User: The target is a YdhG-like domain-containing protein: MTDKKPFATIDEYISIFPADIQVILEKVRQAIHKAAPEAAETMSYAIPTFDLNGKHVVFFAGWKHHISLYPLPAGDEAFQQAIAHYKRAKGSIQFPLDKPIPYDLVVQIVTLLIKETPEKGS

The starting binder is a nanobody, numbered sequentially along its chain: EVQLVESGGGVVQPGRSLRLSCAASGFPFEYHYMHWVRQAPGKGLEWIGNIDDSGDTDYNPSLKSLVTISRDDSTNTLYLQMNSLRAEDTAIYYCARGVGYSGGNLELMDYWGKGTLVTVSS

Predicted structure:
């Protein structure tokens, strides 16, 4: 029972999932890059992490029955209505794997996270 | 630094119930599956179950009727409720942090507590 770092890259993380889930996780990864083309990939807390301007902007994780994005931006009332039917946990939003993943919403979430991150002028 | 500290162990009489706690720090608790695993004297590790970020649990089928796992993300605490304890439930009980979709795969548990001893004895 030792402390191990199982993944150095997002590719390694995705590779442990079933093949159909790997496709979904790759699409989430690409939606994040669409919103943040200059973000660098890394692994923090053993999950996929995207860094911009020296800060962690967004994380995602795969689960048995859903995907989570962290953190959840505040956004405006229209955004809050758009996410109202998704489950939320502490600081996250969850997308069930038995339903289509809303990749355009993922792009919108990341866009808002960038806008709401301190030092957004750089 | 990741820390997992179990508590609540001790000597209990057969037929009684016991709730164990695991205090987590040094990482965003809500990013991970959390697991309970036990080791009886002279035996190998036995996975008890896990819980995801939305509270969905999965259990070792042989233990499912005896245990309940819960988590409190506001206090970063994992719980194991054990009911109708028997002598064979005497073991060291560990909490562990899971990475990716881990199921009962011990290789996908990257940080472990030091354990808390439960002794079921008259």
């Amino acid at each position: 029972m030792t402390d191990k770092k199982p993944f150095a890259t997002i590719d390694e993380y995705i590779s442990i999932f079933p093949a159909d889930i790997q496709v979904i996780l790759e699409k989430v990864r690409q939606a994040i890059h669409k919103a943040a083309p200059e973000a660098a990939e890394t692994m923090s807390y053993a999950i996929p992490t995207f860094d911009l301007n020296g800060k962690h902007v967004v994380f995602f994780a795969g689960w048995k029955h859903h995907i989570s994005l962290y953190p959840l931006p505040a956004g405006d009332e229209a955004f809050q209505q758009a996410i109202a039917h998704y489950k939320r946990a502490k600081g996250s939003i969850q997308f069930p794997l038995d339903k289509p993943i809303p990749y355009d919403l993922v792009v919108q979430i990341v866009t808002l996270l960038i806008k709401e991150t301190p030092e957004k002028g750089s | 630094e990741v820390q997992l500290v179990e508590s609540g162990g001790g000597v209990v009489q057969p037929g009684r119930s016991l709730r164990l706690s695991c205090a987590a720090s040094g990482f965003p608790f809500e990013y991970h599956y959390m697991h309970w695993v036990r080791q009886a004297p002279g035996k190998g590790l036995e996975w008890i179950g896990n819980i995801d970020d939305s509270g969905d649990t999965d259990y070792n089928p042989s233990l499912k009727s005896l245990v309940t796992i819960s988590r409190d993300d506001s206090t970063n605490t994992l719980y194991l409720q054990m009911n109708s304890l028997r002598a064979e439930d005497t073991a060291i009980y560990y909490c562990a942090r899971g990475v990716g979709y881990s199921g009962g795969n011990l290789e996908l548990m990257d940080y472990w507590g030091k354990g808390t001893l439960v002794t079921v004895s008259s």

Reply: Every structure and outcome here is a prediction, and no binding has been measured.

User: Gain, loss or no change from D58→K with Y101→F?

Reply: A predicted loss. D58 in CDR2 forms a salt bridge with target K64, and lysine puts a like charge there instead. F101 in CDR3 keeps the tyrosine's contacts with target F17 and K64 and adds W63. Repulsion is the likelier cause, though the substitutions come together.

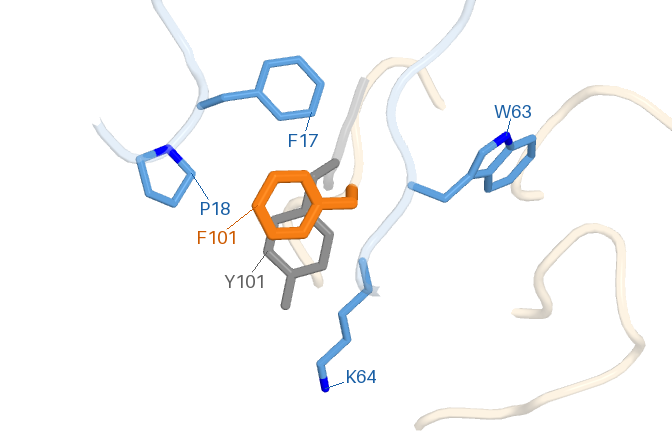
Y101→F is shown with the old side chain gray, the new one orange, and target F17, P18, W63 and K64 blue. Only one of the repeated predictions is pictured each time, with dashes for its possible hydrogen bonds; the discussion ignores those that don't recur across predictions.

User: How would E30→D with Y33→D change the interaction?

Reply: It likely wouldn't change it, so the starting design remains the current lead. In CDR1, the shorter D30 only grazes target Y70 and K90, losing a hydrogen bond and packing. D33 still meets target W63 but drops the tyrosine's bond to the K64 backbone. A new backbone hydrogen bond from binder S54 to target K87 may partly compensate.

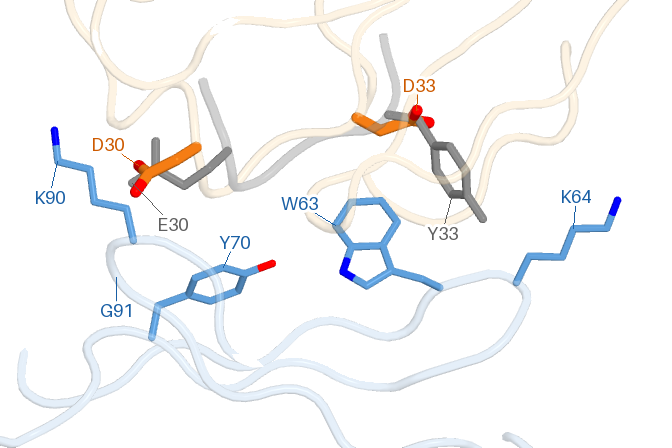
E30→D and Y33→D appear with target W63, K64, Y70 and K90.

User: Does P28→W with L108→M leave binding intact?

Reply: No, it is predicted to impair binding severely. P28 in CDR1 rests on target Y45, and L108 in CDR3 on target I16. The mutant cannot be placed reliably, so its contacts offer no explanation.

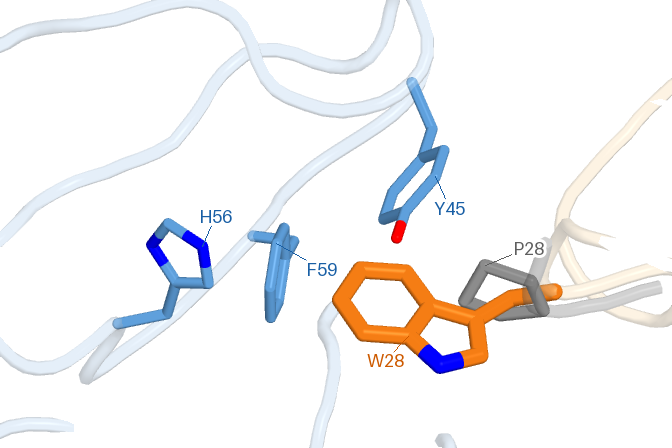
P28→W is drawn with target Y45, H56 and F59.

User: Would ordering Y101→I with G103→S give me a better binder?

Reply: Yes, a better one by prediction, and it becomes the current lead. Position 101 trades target K64 for I16 while keeping F17, a hydrophobic pair that plausibly suits isoleucine. Position 103, also in CDR3, makes no lasting contact either way, but serine could contribute through loop shape.

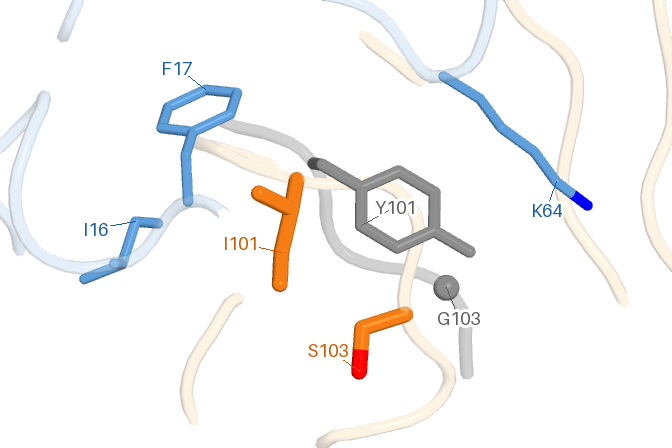
Y101→I and G103→S appear with target I16, F17 and K64.

User: Is G100→L with S102→Y a gain, a loss or neither?

Reply: A large predicted loss. G100 in CDR3 skims target F7, Y13, I16, F17 and G62, whereas leucine settles against I16. Y102 reaches target F17, P18 and K64, where serine had no stable contact. The added contacts don't explain the loss, but the loop may need glycine's small size or flexibility.

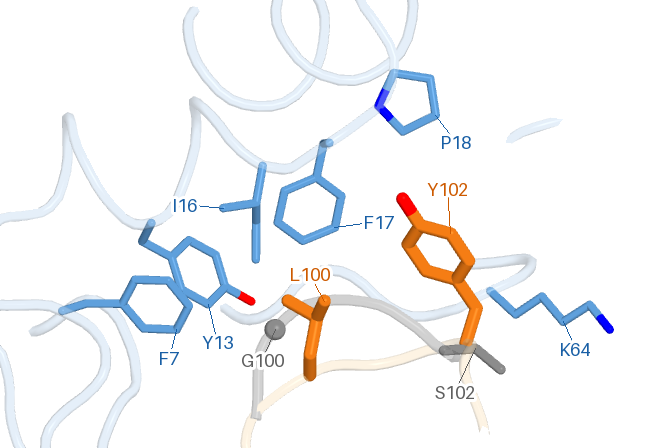
G100→L and S102→Y appear with target F7, Y13, I16, F17, P18 and K64.

User: What would E30→R with D53→Y do to the interaction?

Reply: It would be expected to weaken it greatly. E30 lies against target K90, while D53 in CDR2 hydrogen-bonds to target H66, S68 and Q94. The mutant has no dependable binding geometry. Tyrosine may disrupt that polar network, and arginine may repel K90.

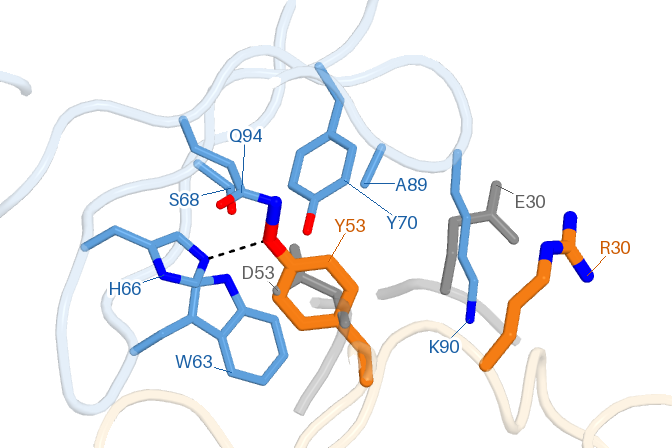
D53→Y and E30→R appear with target W63, H66, S68, Y70, K90 and Q94.

User: Does binding survive Y31→M with I101→Y?

Reply: Yes, and predicted binding improves, making this the current lead. M31 in CDR1 keeps target I47, F59 and Y70 but lets go of Y45. The restored Y101 touches target F17 and P18 instead of I16 and F17. Binder H32 gains target I47, and binder D53 gains hydrogen bonds to target W63 and Y70. Flexible methionine may let the loops seat better, though its effect isn't isolated.

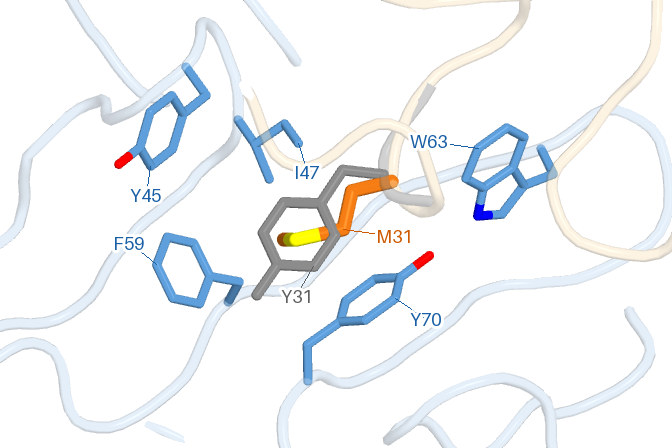
Y31→M is drawn with target Y45, I47, F59, W63 and Y70.

User: Would Y33→L give me a better binder than I have now?

Reply: Yes, the modelled binding is better, and this becomes the current lead. Leucine keeps the packing on target W63 and gives up the bond to the K64 backbone. Binder Y101 shifts from target P18 to W63, while binder D53 and S54 lose bonds to target Q94. A better hydrophobic fit around W63 may outweigh those lost bonds.

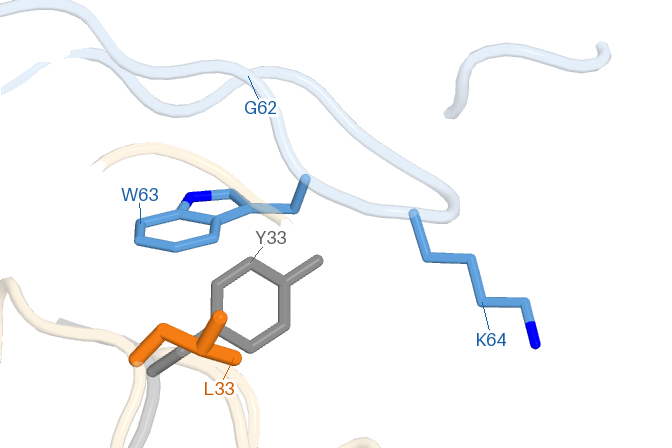
Y33→L is drawn with target G62, W63 and K64.

User: Gain, loss or no change from Y101→R with Y111→M?

Reply: A computed loss. Arginine keeps target F17 and packs against I16, bonding to its backbone, but leaves W63 and K64. Position 111 in CDR3 has no steady partner before or after, so losing the ring at 101 seems the likelier cause.

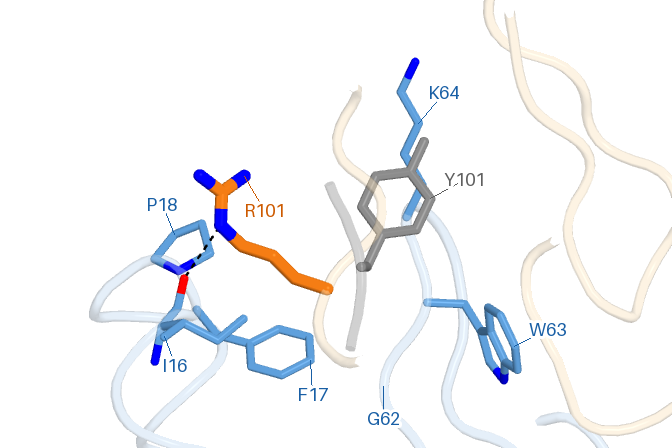
Y101→R is drawn with target I16, F17, W63 and K64.

User: How would M34→S change the interaction?

Reply: No change is predicted, and the current lead stays. Neither side chain at this CDR1 position engages the target consistently.

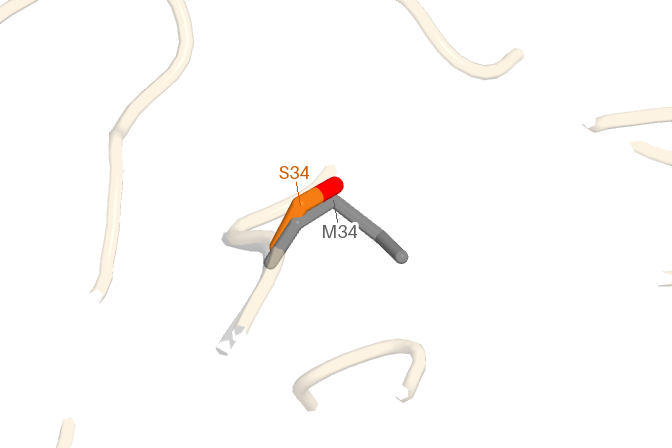
M34→S is shown with no target residue near enough to draw.

User: Does R97→L with Y101→Q leave binding intact?

Reply: No, predicted binding falls sharply. Leucine loses the light touch that R97 in CDR3 has on target Y45 and A46. Glutamine keeps target F17 but not W63 or K64. Thinner packing may be responsible, as may a role for R97 in supporting the loop.

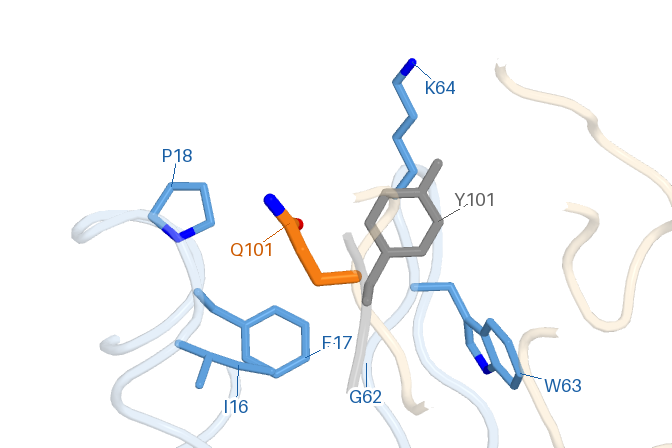
Y101→Q is drawn with target F17, W63 and K64.

User: Would ordering S54→D with G100→P get me a better binder?

Reply: No, a far worse one by prediction. S54 in CDR2 only brushes target H66, K87 and Q94, while aspartate forms a salt bridge with K87. Proline replaces glycine's glancing contacts with packing on target A61 and W63, but binder V99 loses target A46 and binder Y101 loses target W63. That suggests the rigid proline distorts CDR3, although D54 may also cost something.

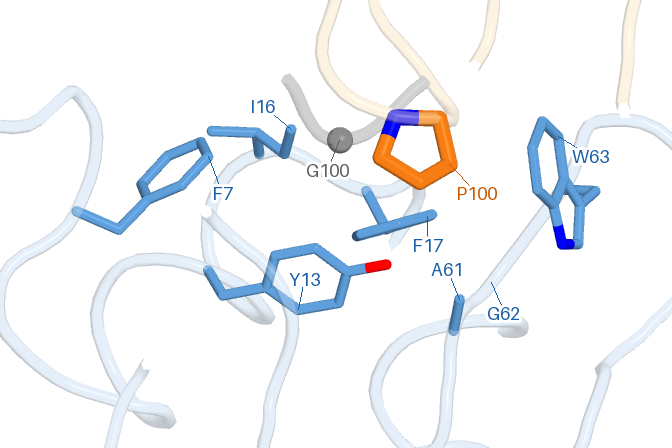
G100→P is drawn with target F7, Y13, I16, A61 and W63.

User: Is S54→D with D110→A a gain, a loss or neither?

Reply: A large loss in modelled binding. D54 again pairs with target K87 and also presses on Q94. Position 110 in CDR3 goes from grazing target A46 to resting on P6, and binder Y101 again loses target W63. The contacts don't clearly account for so large a drop.

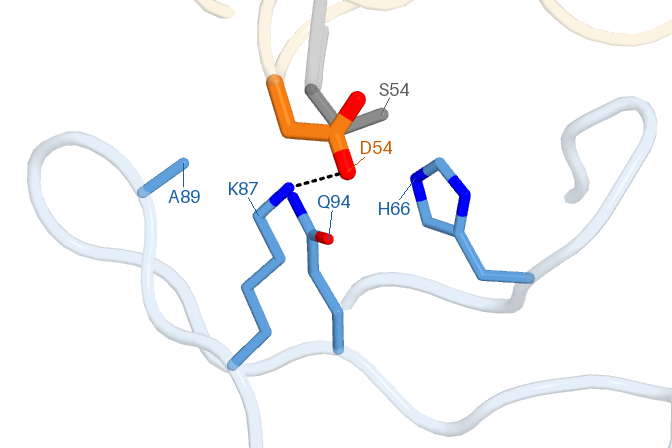
S54→D is drawn with target H66, K87, A89 and Q94.

User: How would F27→D with D52→S affect the interaction?

Reply: It would be expected to weaken it. D27 in CDR1 meets target Y45 more fully than phenylalanine does, and position 52 in CDR2 keeps target W63, but binder H32 loses target I47. Swapping a hydrophobic ring for a charge may unsettle CDR1, though either substitution could be responsible.

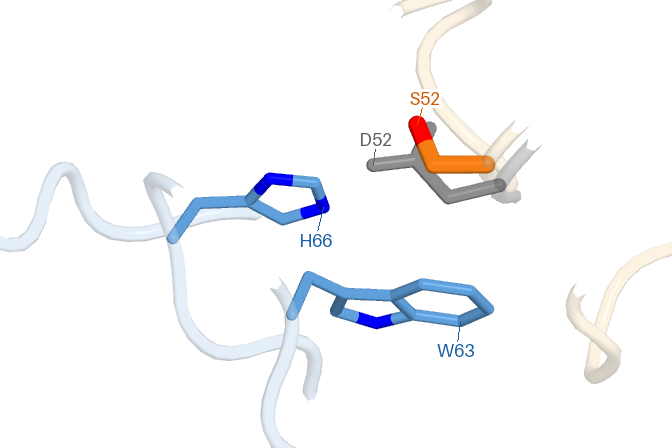
D52→S is drawn with target W63 and H66.

User: Does binding hold up with P28→Y?

Reply: No, it is predicted to suffer badly. Both residues lie against target Y45, and binder H32 even gains packing there, so the contacts don't explain it. Proline's compact, rigid ring may set the shape of CDR1, which would also fit the tryptophan mutant.

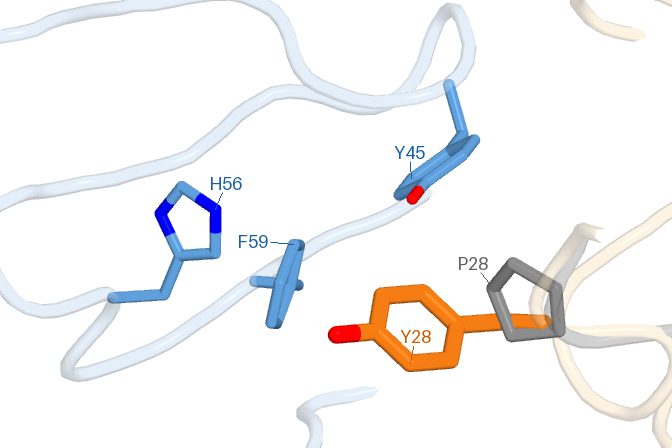
P28→Y is drawn with target Y45, H56 and F59.

User: Would R97→W with L108→A be a better binder to order?

Reply: No, it is modelled as a much worse one. Tryptophan turns arginine's faint contact with target Y45 into real packing, but alanine loses the leucine's contact with target F7. Either that lost hydrophobic patch or the removal of R97 could explain it.

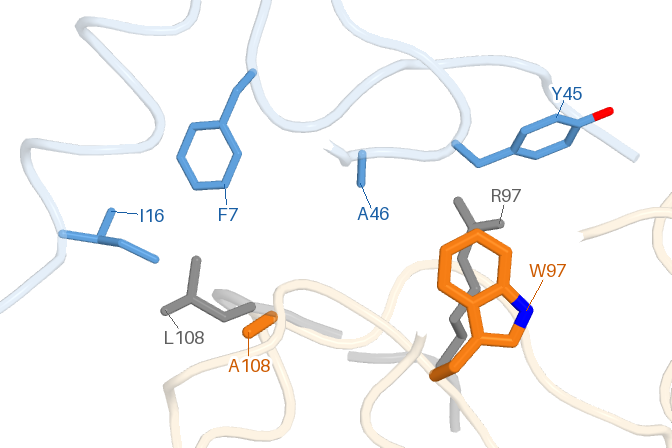
R97→W and L108→A appear with target F7, I16, Y45 and A46.

User: Gain, loss or no change from D53→V?

Reply: A large predicted loss. Aspartate hydrogen-bonds to target W63, H66, S68 and Y70, while valine keeps only the packing on W63. As a single substitution, it points strongly to that polar network as an anchor.

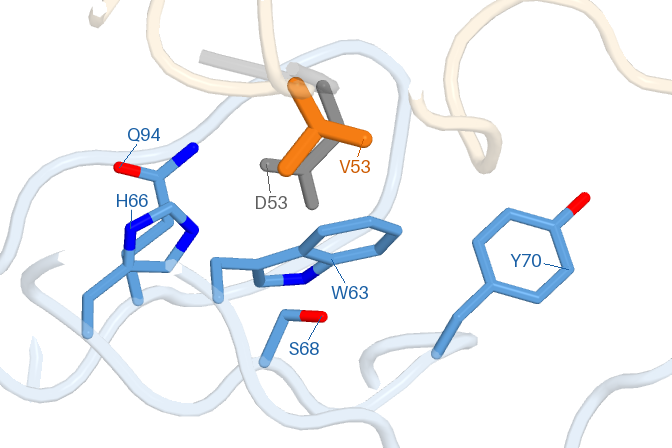
D53→V is drawn with target W63, H66, S68, Y70 and Q94.

User: How would M31→I with S54→D change the interaction?

Reply: It is predicted to weaken it greatly. The shorter, branched isoleucine keeps target I47 and Y70 but misses F59. D54 forms its salt bridge with target K87 and presses on H66 and Q94. Every mutant carrying D54 fares badly, perhaps because a second carboxylate beside binder D53 is costly, but it never appears alone.

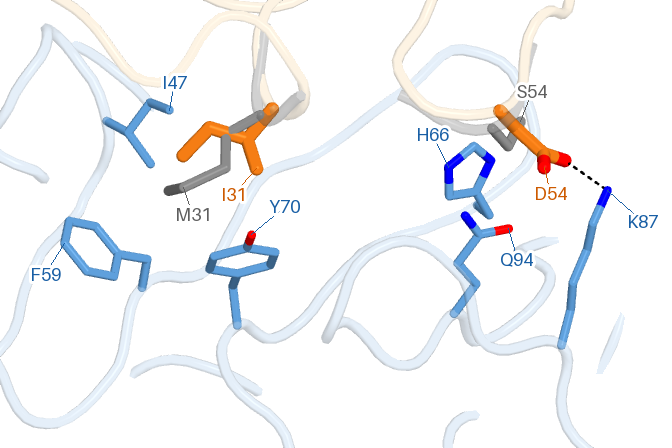
M31→I and S54→D appear with target I47, F59, H66, Y70, K87 and Q94.

User: Which design is best overall?

Reply: The current lead, carrying Y31→M, Y33→L and G103→S, has a confidently modelled interface and is predicted to bind far better than the start.

Its sequence is: EVQLVESGGGVVQPGRSLRLSCAASGFPFEMHLMHWVRQAPGKGLEWIGNIDDSGDTDYNPSLKSLVTISRDDSTNTLYLQMNSLRAEDTAIYYCARGVGYSSGNLELMDYWGKGTLVTVSS

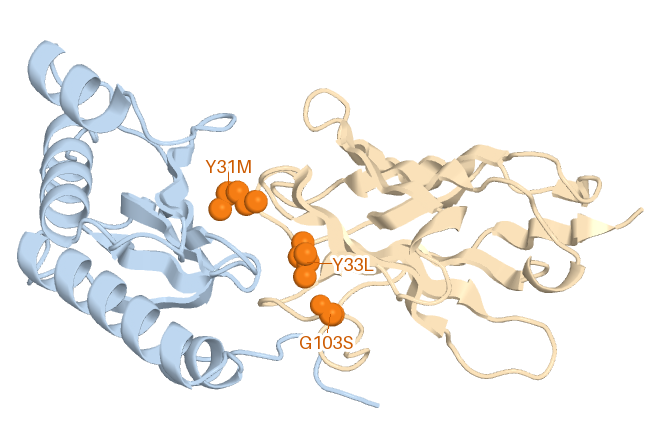
The final complex shows the target in pale blue, the binder in pale orange and the changed side chains as orange spheres.

User: What does this target want from a binder?

Reply: The predictions favor a polar anchor surrounded by hydrophobic packing. The anchor is binder D53, bonding to target W63, H66, S68 and Y70, while binder D58 supplies a negative charge for target K64. In CDR1, they favor P28 against target Y45, H32 bonding to that residue's backbone, a flexible M31 across target I47, F59 and Y70, and an aliphatic L33 on target W63. In CDR3, V99 and L108 cover target F7, and a largely hydrophobic residue at 101, tyrosine or isoleucine, covers target F17.

They argue most directly against an aromatic at binder position 28 or a nonpolar residue at 53. Paired substitutions also caution against replacing binder G100 or R97, shrinking L108, or introducing lysine at 58, aspartate at 54, or arginine or glutamine at 101. Extra contacts, even a new salt bridge, are not enough to improve predicted binding here.